The target is a CSD (cold-shock domain) containing protein, with the sequence: MQQGTVKWFNAKKGYGFISDAEGNDVFVHFSALNMDGFKELKDGESVEFEVVQGEKGPQAANVNRIS

The starting binder is a 126-residue nanobody: EVQLVESGGGVVQPGGSLRLSCAASGFTDGTIENYWYRQAAGIERELIASIARNGIINYVDSVKGRFTISRDNSENTMYLQMNSLRAEDTGLYYCAKALLRRDPDRPGKLSITEVWGQGTLVTVSS

A model of the two together, with the target as the first chain:
């Protein structure tokens, strides 16, 4: 797993981006979030995650909050 | 370029059913979400249903149990089955797609492009 910062997340639409340690965008869909209740992230939140390669770029998997 | 065309709207009585279709043409690679929105007169456009590329579906409470979103496996056609229609369901129904794109000029950067149809009118009246 690697660490990053939530760039933005639109909870209504269910997706957003994480910035990795190198500043690259990683797409995140709410279905990748490991949490109970409503699956959302807050802008600027620290997360850990795995990267899988999607058809159009890196996508996050197994996303956990760490702060 | 992606274009979306809705069809299936019409006039129905309360309690009736309609099935809306959304046909996509063009290059749909990168689709991450598919949406149905509706807009009643004098109200802002409302997201009512979504189906993700991975098949995960969400509805707003006002349509849960009455509407069913689905799509074919190619992402070319999406549907909204509307049952138990009520007068408050009257409005212009739009489909939309969110597509993930790489930025060709900025390595490591991604963006979301949303495309919309022109809408199909649904009227529920007795």
């Amino acid at each position: 797993m690697q660490q990053g910062t939530v760039k933005w997340f639109n909870a209504k639409k269910g997706y957003g981006f994480i910035s990795d340690a190198e500043g690259n965008d990683v797409f995140v869909h709410f279905s990748a979030l490991n949490m109970d209740g409503f699956k959302e992230l807050k802008d600027g939140e620290s997360v850990e995650f795995e990267v899988v390669q999607g058809e159009k770029g890196p996508q996050a998997a197994n996303v956990n909050r760490i702060s | 370029e992606v274009q979306l065309v809705e069809s299936g709207g019409g006039v129905v009585q309360p309690g009736g059913s309609l099935r809306l279709s959304c046909a996509a043409s063009g290059f749909t690679d990168g689709t991450i979400e598919n949406y149905w929105y509706r807009q009643a007169a004098g109200i802002e456009r409302e997201l009512i249903a979504s189906i993700a590329r991975n098949g995960i579906i969400n509805y707003v409470d006002s349509v849960k149990g009455r509407f069913t979103i689905s799509r074919d496996n190619s992402e070319n056609t999406m549907y909204l089955q509307m049952n138990s229609l009520r007068a408050e369901d009257t409005g212009l129904y739009y489909c939309a797609k969110a597509l993930l794109r790489r930025d060709p000029d900025r390595p490591g950067k991604l963006s979301i492009t949303e495309v919309w149809g022109q809408g199909t009118l649904v009227t529920v009246s007795s």

The site lies mainly on the target's β-strands, where Tyr15, Phe17 and Phe27 form an aromatic patch, accompanied by Asp25, His29 and the loop residues Lys13 and Lys56. All three of the nanobody's binding loops, CDR1, CDR2 and CDR3, reach it. Numbering runs sequentially along each chain and follows no antibody scheme.

All structures and outcomes here are computed, and none has been confirmed by experiment. Each mutant is made from, and compared with, the working design, meaning the best binder so far.

In which direction do Gly108→Gln and Glu114→Met, both in CDR3, push predicted binding?

Result: Steeply downward. In the starting design, Gly108 forms a backbone hydrogen bond with target Asp25, while Glu114 makes a salt bridge to target Lys13 and a hydrogen bond to target Tyr15. Methionine can replace neither of the glutamate's bonds. The mutant cannot be placed reliably on the target, however, and the two mutations cannot be judged separately.

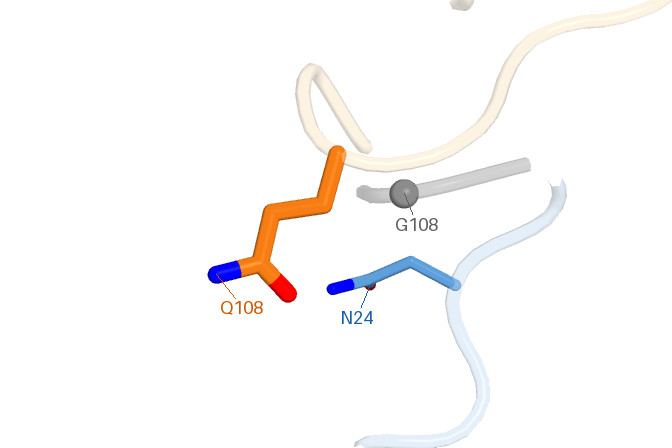
Gly108→Gln beside target Asn24, with the old residue in gray, the new in orange and the target's residues in blue. Dashes in these pictures mark polar contacts in a single prediction; the discussion ignores those that don't recur across predictions.

Is Glu114→Ala alone a good or a bad idea for binding?

Result: A bad one; predicted binding drops sharply. Again no reliable pose emerges. Alanine has no carboxylate to offer target Lys13 and Tyr15, which suggests that these polar links help anchor CDR3. The starting design stays.

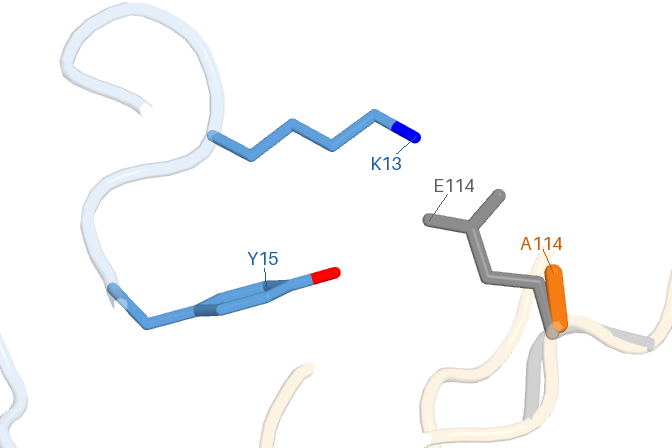
Glu114→Ala, laid onto the earlier design's pose, with target Lys13 and Tyr15.

Arg53→Trp in CDR2 with Leu110→Tyr in CDR3: gain, loss or wash?

Result: A predicted gain, and both mutations enter the working design. Position 53 trades a salt bridge with target Glu55 for packing against target Phe27, His29 and Lys56. Tyr110 keeps the leucine's contacts with target Phe17 and Asp25 and also reaches target Gly57 and Pro58. The larger rings plausibly cover more of the surface, though the credit belongs to the pair.

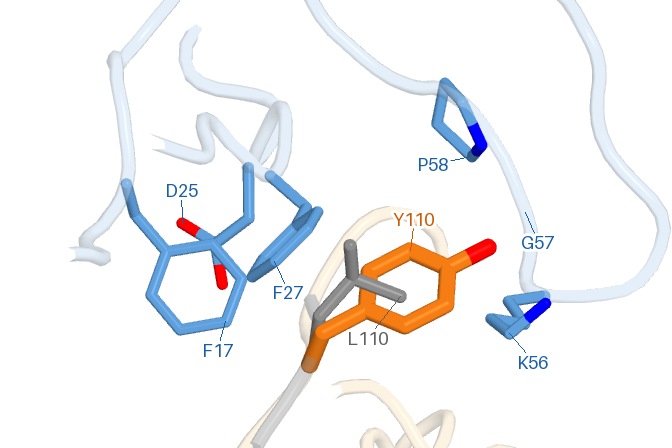
Leu110→Tyr among target Phe17, Asp25, Gly57 and Pro58.

Is the mutant with Trp53→Glu and Ile112→Val expected to keep, gain or lose binding?

Result: It is likely to keep it, and the working design is unchanged. Glu53 gives up the tryptophan's packing and only grazes target Lys56. In CDR3, the shorter Val112 holds target Tyr15 and Phe17 but loses target Trp8. The contacts do not explain why these losses cost so little.

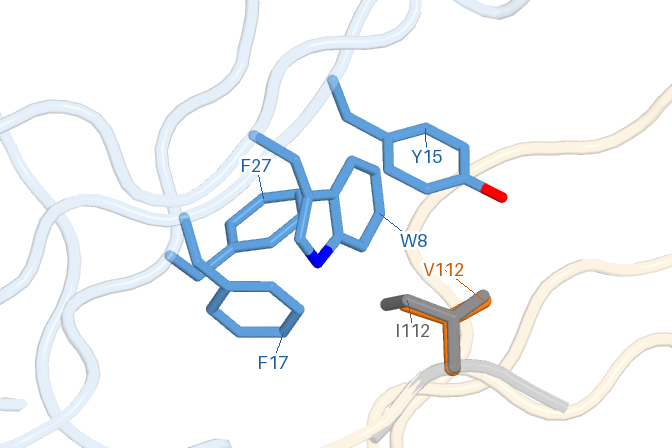
Ile112→Val with target Trp8, Tyr15, Phe17 and Phe27.

Should Gly30→Ser in CDR1 with Ser111→Trp in CDR3 bind worse than the working design?

Result: No, it is predicted to bind better, and both mutations are kept. Before and after, position 30 merely brushes target Lys56 and position 111 target Phe17. Elsewhere, binder Glu114 now packs against target Lys13. The benefit may therefore be indirect, perhaps through loop shape.

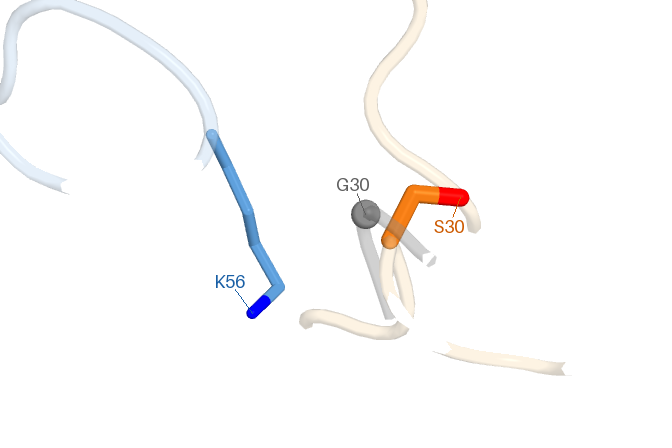
Gly30→Ser near target Lys56.

Is binding preserved with Glu33→Asp in CDR1?

Result: No, predicted binding is reduced. Glu33 lies against target Tyr15 and His29 and hydrogen-bonds to the histidine. Aspartate has the same charge but is one carbon shorter, and it hardly meets either. Binder Tyr35 also loses its hydrogen bond to target Lys13, and binder Glu114 its packing there. Reach seems to matter, and Glu33 stays.

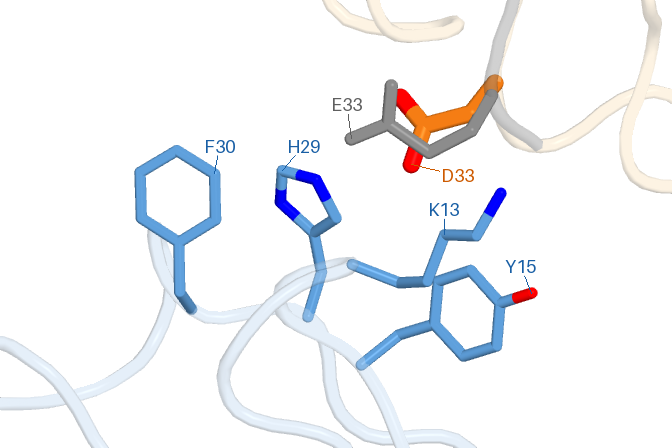
Glu33→Asp with target Lys13, Tyr15, His29 and Phe30.

Which way do Ile32→Phe in CDR1 and Trp53→Tyr move predicted binding?

Result: Far downward. Phe32 touches target Tyr15 and Phe27, as isoleucine does. Tyr53 hydrogen-bonds to target Gln59 but gives up target Phe27 and His29, and binder Glu33 stops packing on that histidine. Lost cover at 53 or extra bulk at 32 could be responsible.

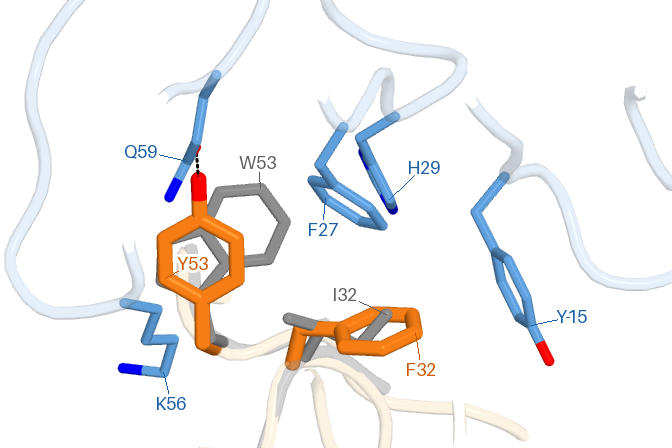
Ile32→Phe and Trp53→Tyr with target Tyr15, Phe27, His29 and Gln59.

Trp53→Leu by itself: good idea or bad?

Result: Bad; modelled binding drops. Leucine rests on target Lys56 instead of Phe27 and His29. Binder Ile32 also loses its packing on target Tyr15, as does binder Glu33 on target His29. Tryptophan appears to fit this spot better, although the earlier glutamate mutant shows that it is not indispensable.

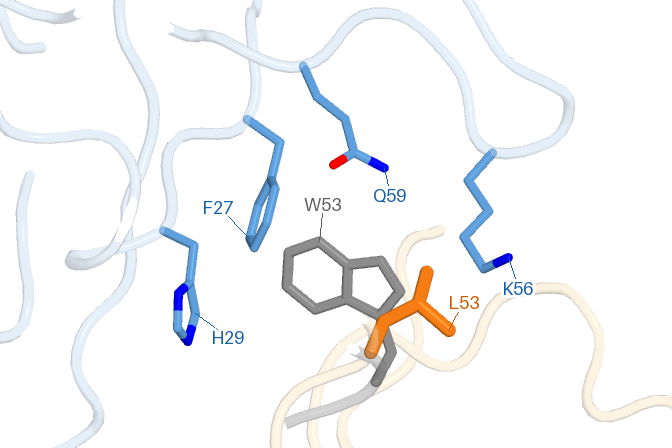
Trp53→Leu with target Phe27, His29, Lys56 and Gln59.

A quick check on Tyr35→Leu in CDR1: gain, loss or wash?

Result: A large predicted loss. Tyr35 lies against target Lys13 and hydrogen-bonds to its backbone, whereas leucine finds no lasting contact. Binder Glu33 also loses its hold on target His29. The tyrosine's length and hydroxyl probably help seat this part of the binder.

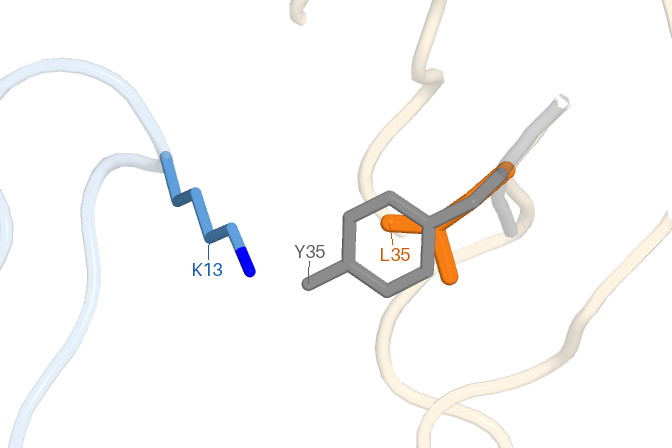
Tyr35→Leu beside target Lys13, with the old binder laid onto the new pose.

Would Asp29→Ile in CDR1 with Trp111→Leu be expected to keep, gain or lose binding?

Result: It is likely to lose binding. Ile29 retains the backbone hydrogen bond to target Lys56 and adds packing on target Glu55, while position 111 still only skims target Phe17. The losses lie elsewhere: binder Glu33 no longer packs on target His29, and target Lys13 loses its hydrogen bond from binder Tyr35 and its packing with binder Glu114. Either mutation might be shifting the loops.

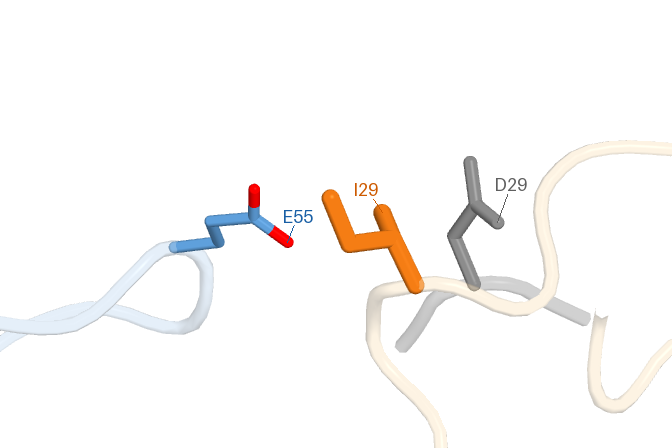
Asp29→Ile near target Glu55.

Should Trp53→Asp with Asn54→Tyr, both in CDR2, bind worse than the working design?

Result: Yes, it is predicted to bind worse. Asp53 exchanges packing on target Phe27 and His29 for a salt bridge with target Lys56. Tyr54 keeps the asparagine's hydrogen bond to target Ser31, adds one to target His29 and packs against both. New bonds do not guarantee a gain, and since the Glu53 mutant holds steady, losing the tryptophan may not be the whole cause.

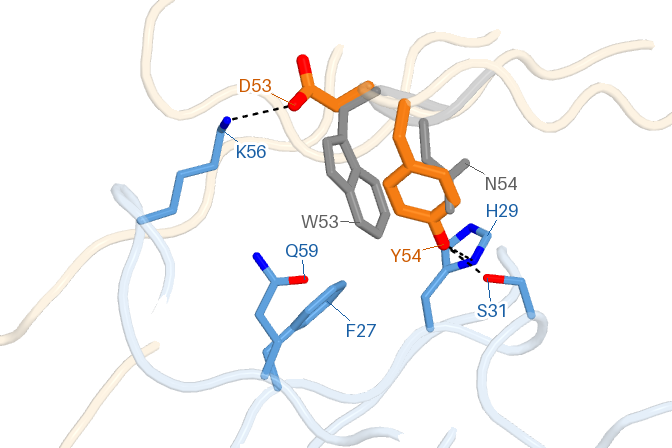
Trp53→Asp and Asn54→Tyr with target Phe27, His29, Ser31 and Lys56.

Is binding preserved when Glu114→Ala is made in the present working design?

Result: No, predicted binding is greatly reduced. Glutamate packs and pairs with target Lys13 and hydrogen-bonds to target Tyr15, while alanine makes no stable contact. The improvements elsewhere apparently cannot replace this anchor.

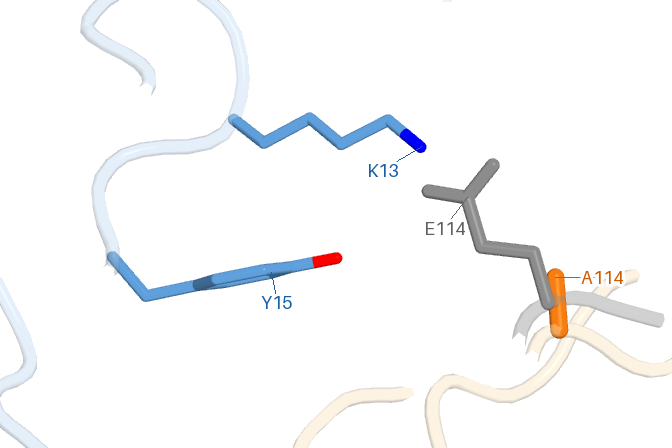
Glu114→Ala with target Lys13 and Tyr15.

In which direction does Ile32→Leu push predicted binding?

Result: Downward. Isoleucine spans target Tyr15 and Phe27, but leucine meets only the latter. Binder Leu100 also loses target Phe27, though binder Ile56 gains target His29. The two side chains are equal in size, so the position of the branch probably decides the fit.

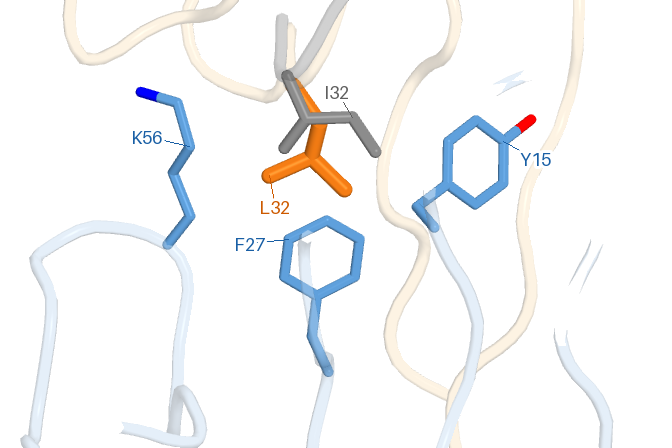
Ile32→Leu with target Tyr15, Phe27 and Lys56.

Is Asn58→Arg in CDR2 a good or a bad idea?

Result: A good one; predicted affinity rises, and Arg58 joins the working design. Asparagine scarcely reaches target Phe30. Arginine packs against target Phe30 and Phe38 and hydrogen-bonds to the backbone of target Ala11 and Lys12. Its length and flat, hydrogen-donating tip seem well suited to a spot offering both aromatic rings and backbone carbonyls.

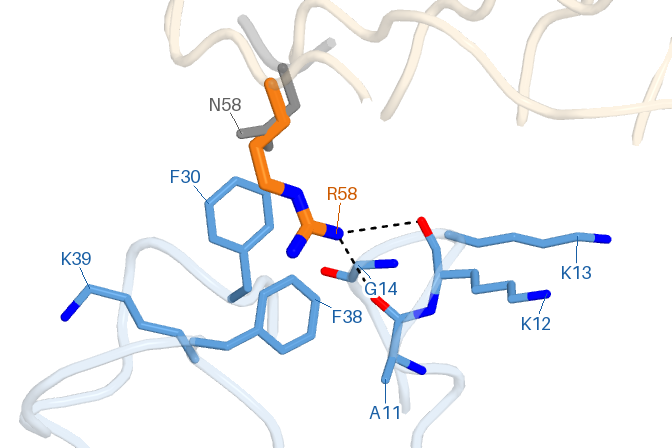
Asn58→Arg with target Ala11, Lys12, Phe30 and Phe38.

Ser30→Asp: gain, loss or wash?

Result: A predicted wash, so Ser30 stays. Both residues make only glancing contact with target Lys56. A negative charge near a lysine might seem useful, but no salt bridge forms.

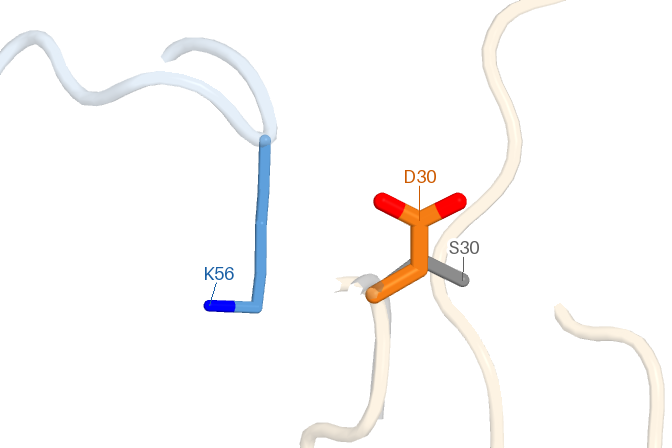
Ser30→Asp near target Lys56.

Is the Glu114→Val mutant expected to keep, gain or lose binding?

Result: It is likely to lose binding. Valine gives up the salt bridge and packing with target Lys13 and only brushes that residue and target Tyr15. The drop is milder than with alanine, though in a different working design, and it again points to the value of the charge pair.

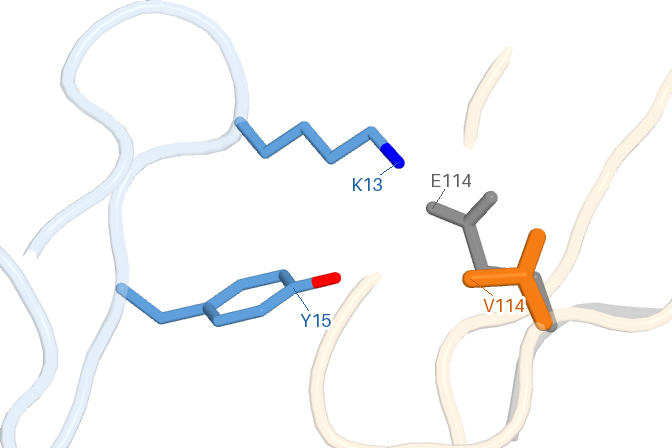
Glu114→Val with target Lys13 and Tyr15.

Should Ser30→Gln with Gly108→Leu bind worse than the working design?

Result: Yes, computed binding is weaker. Position 30 remains at the fringe of target Lys56. Leu108 packs on target Asn24 but lacks the glycine's backbone bond to target Asp25. Binder Lys109 loses its hydrogen bond to target Gly23, and binder Ala52 and Leu100 lose target His29 and Lys56, respectively. A side chain at 108 may disturb the close approach of the backbones, but no mutant tests this alone.

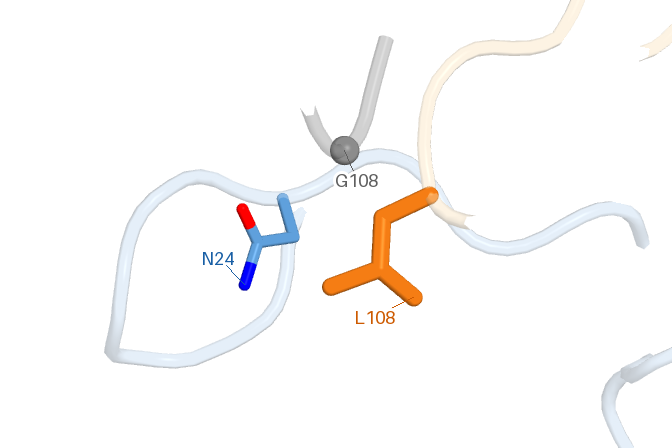
Gly108→Leu beside target Asn24.

The best design of the series carries Gly30→Ser, Arg53→Trp, Asn58→Arg, Leu110→Tyr and Ser111→Trp. It is predicted to bind far better than the start, with a confidently modelled interface. Its sequence is: EVQLVESGGGVVQPGGSLRLSCAASGFTDSTIENYWYRQAAGIERELIASIAWNGIIRYVDSVKGRFTISRDNSENTMYLQMNSLRAEDTGLYYCAKALLRRDPDRPGKYWITEVWGQGTLVTVSS

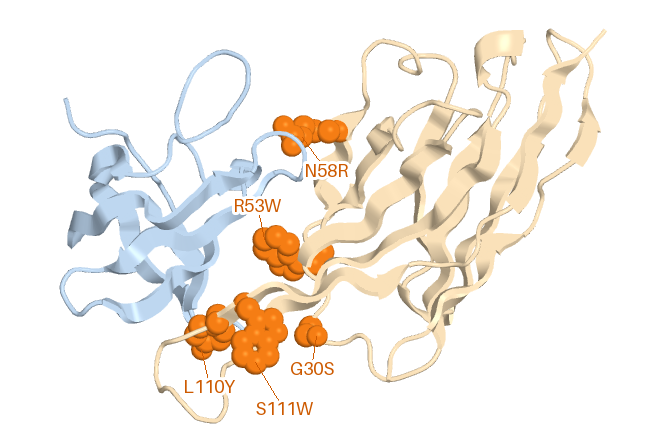
The final complex, with the target in pale blue, the binder in pale orange and the side chains that differ from the start as orange spheres.

For this target, the predictions favor a binder that covers the aromatic patch with hydrophobic side chains and secures its edges with polar bonds. Binder Ile32, Trp53, Leu100, Tyr110 and Ile112 supply most of the cover, with isoleucine preferred to leucine at 32 and tryptophan to leucine at 53. At the edges, the predictions favor side chains with enough reach: Glu114 and Tyr35 for target Lys13, Glu33 for target His29, and Arg58 for target Phe30, Phe38 and the nearby loop backbone. Support for binder Ser30, Gly108, Tyr110 and Trp111 comes mainly from paired mutations and is less certain.

Above all, the predictions disfavor replacing binder Glu114 or Tyr35 with nonpolar side chains. They also argue against shortening binder Glu33, and against accepting a new local contact at the price of the existing links to target Lys13, Asp25 and His29.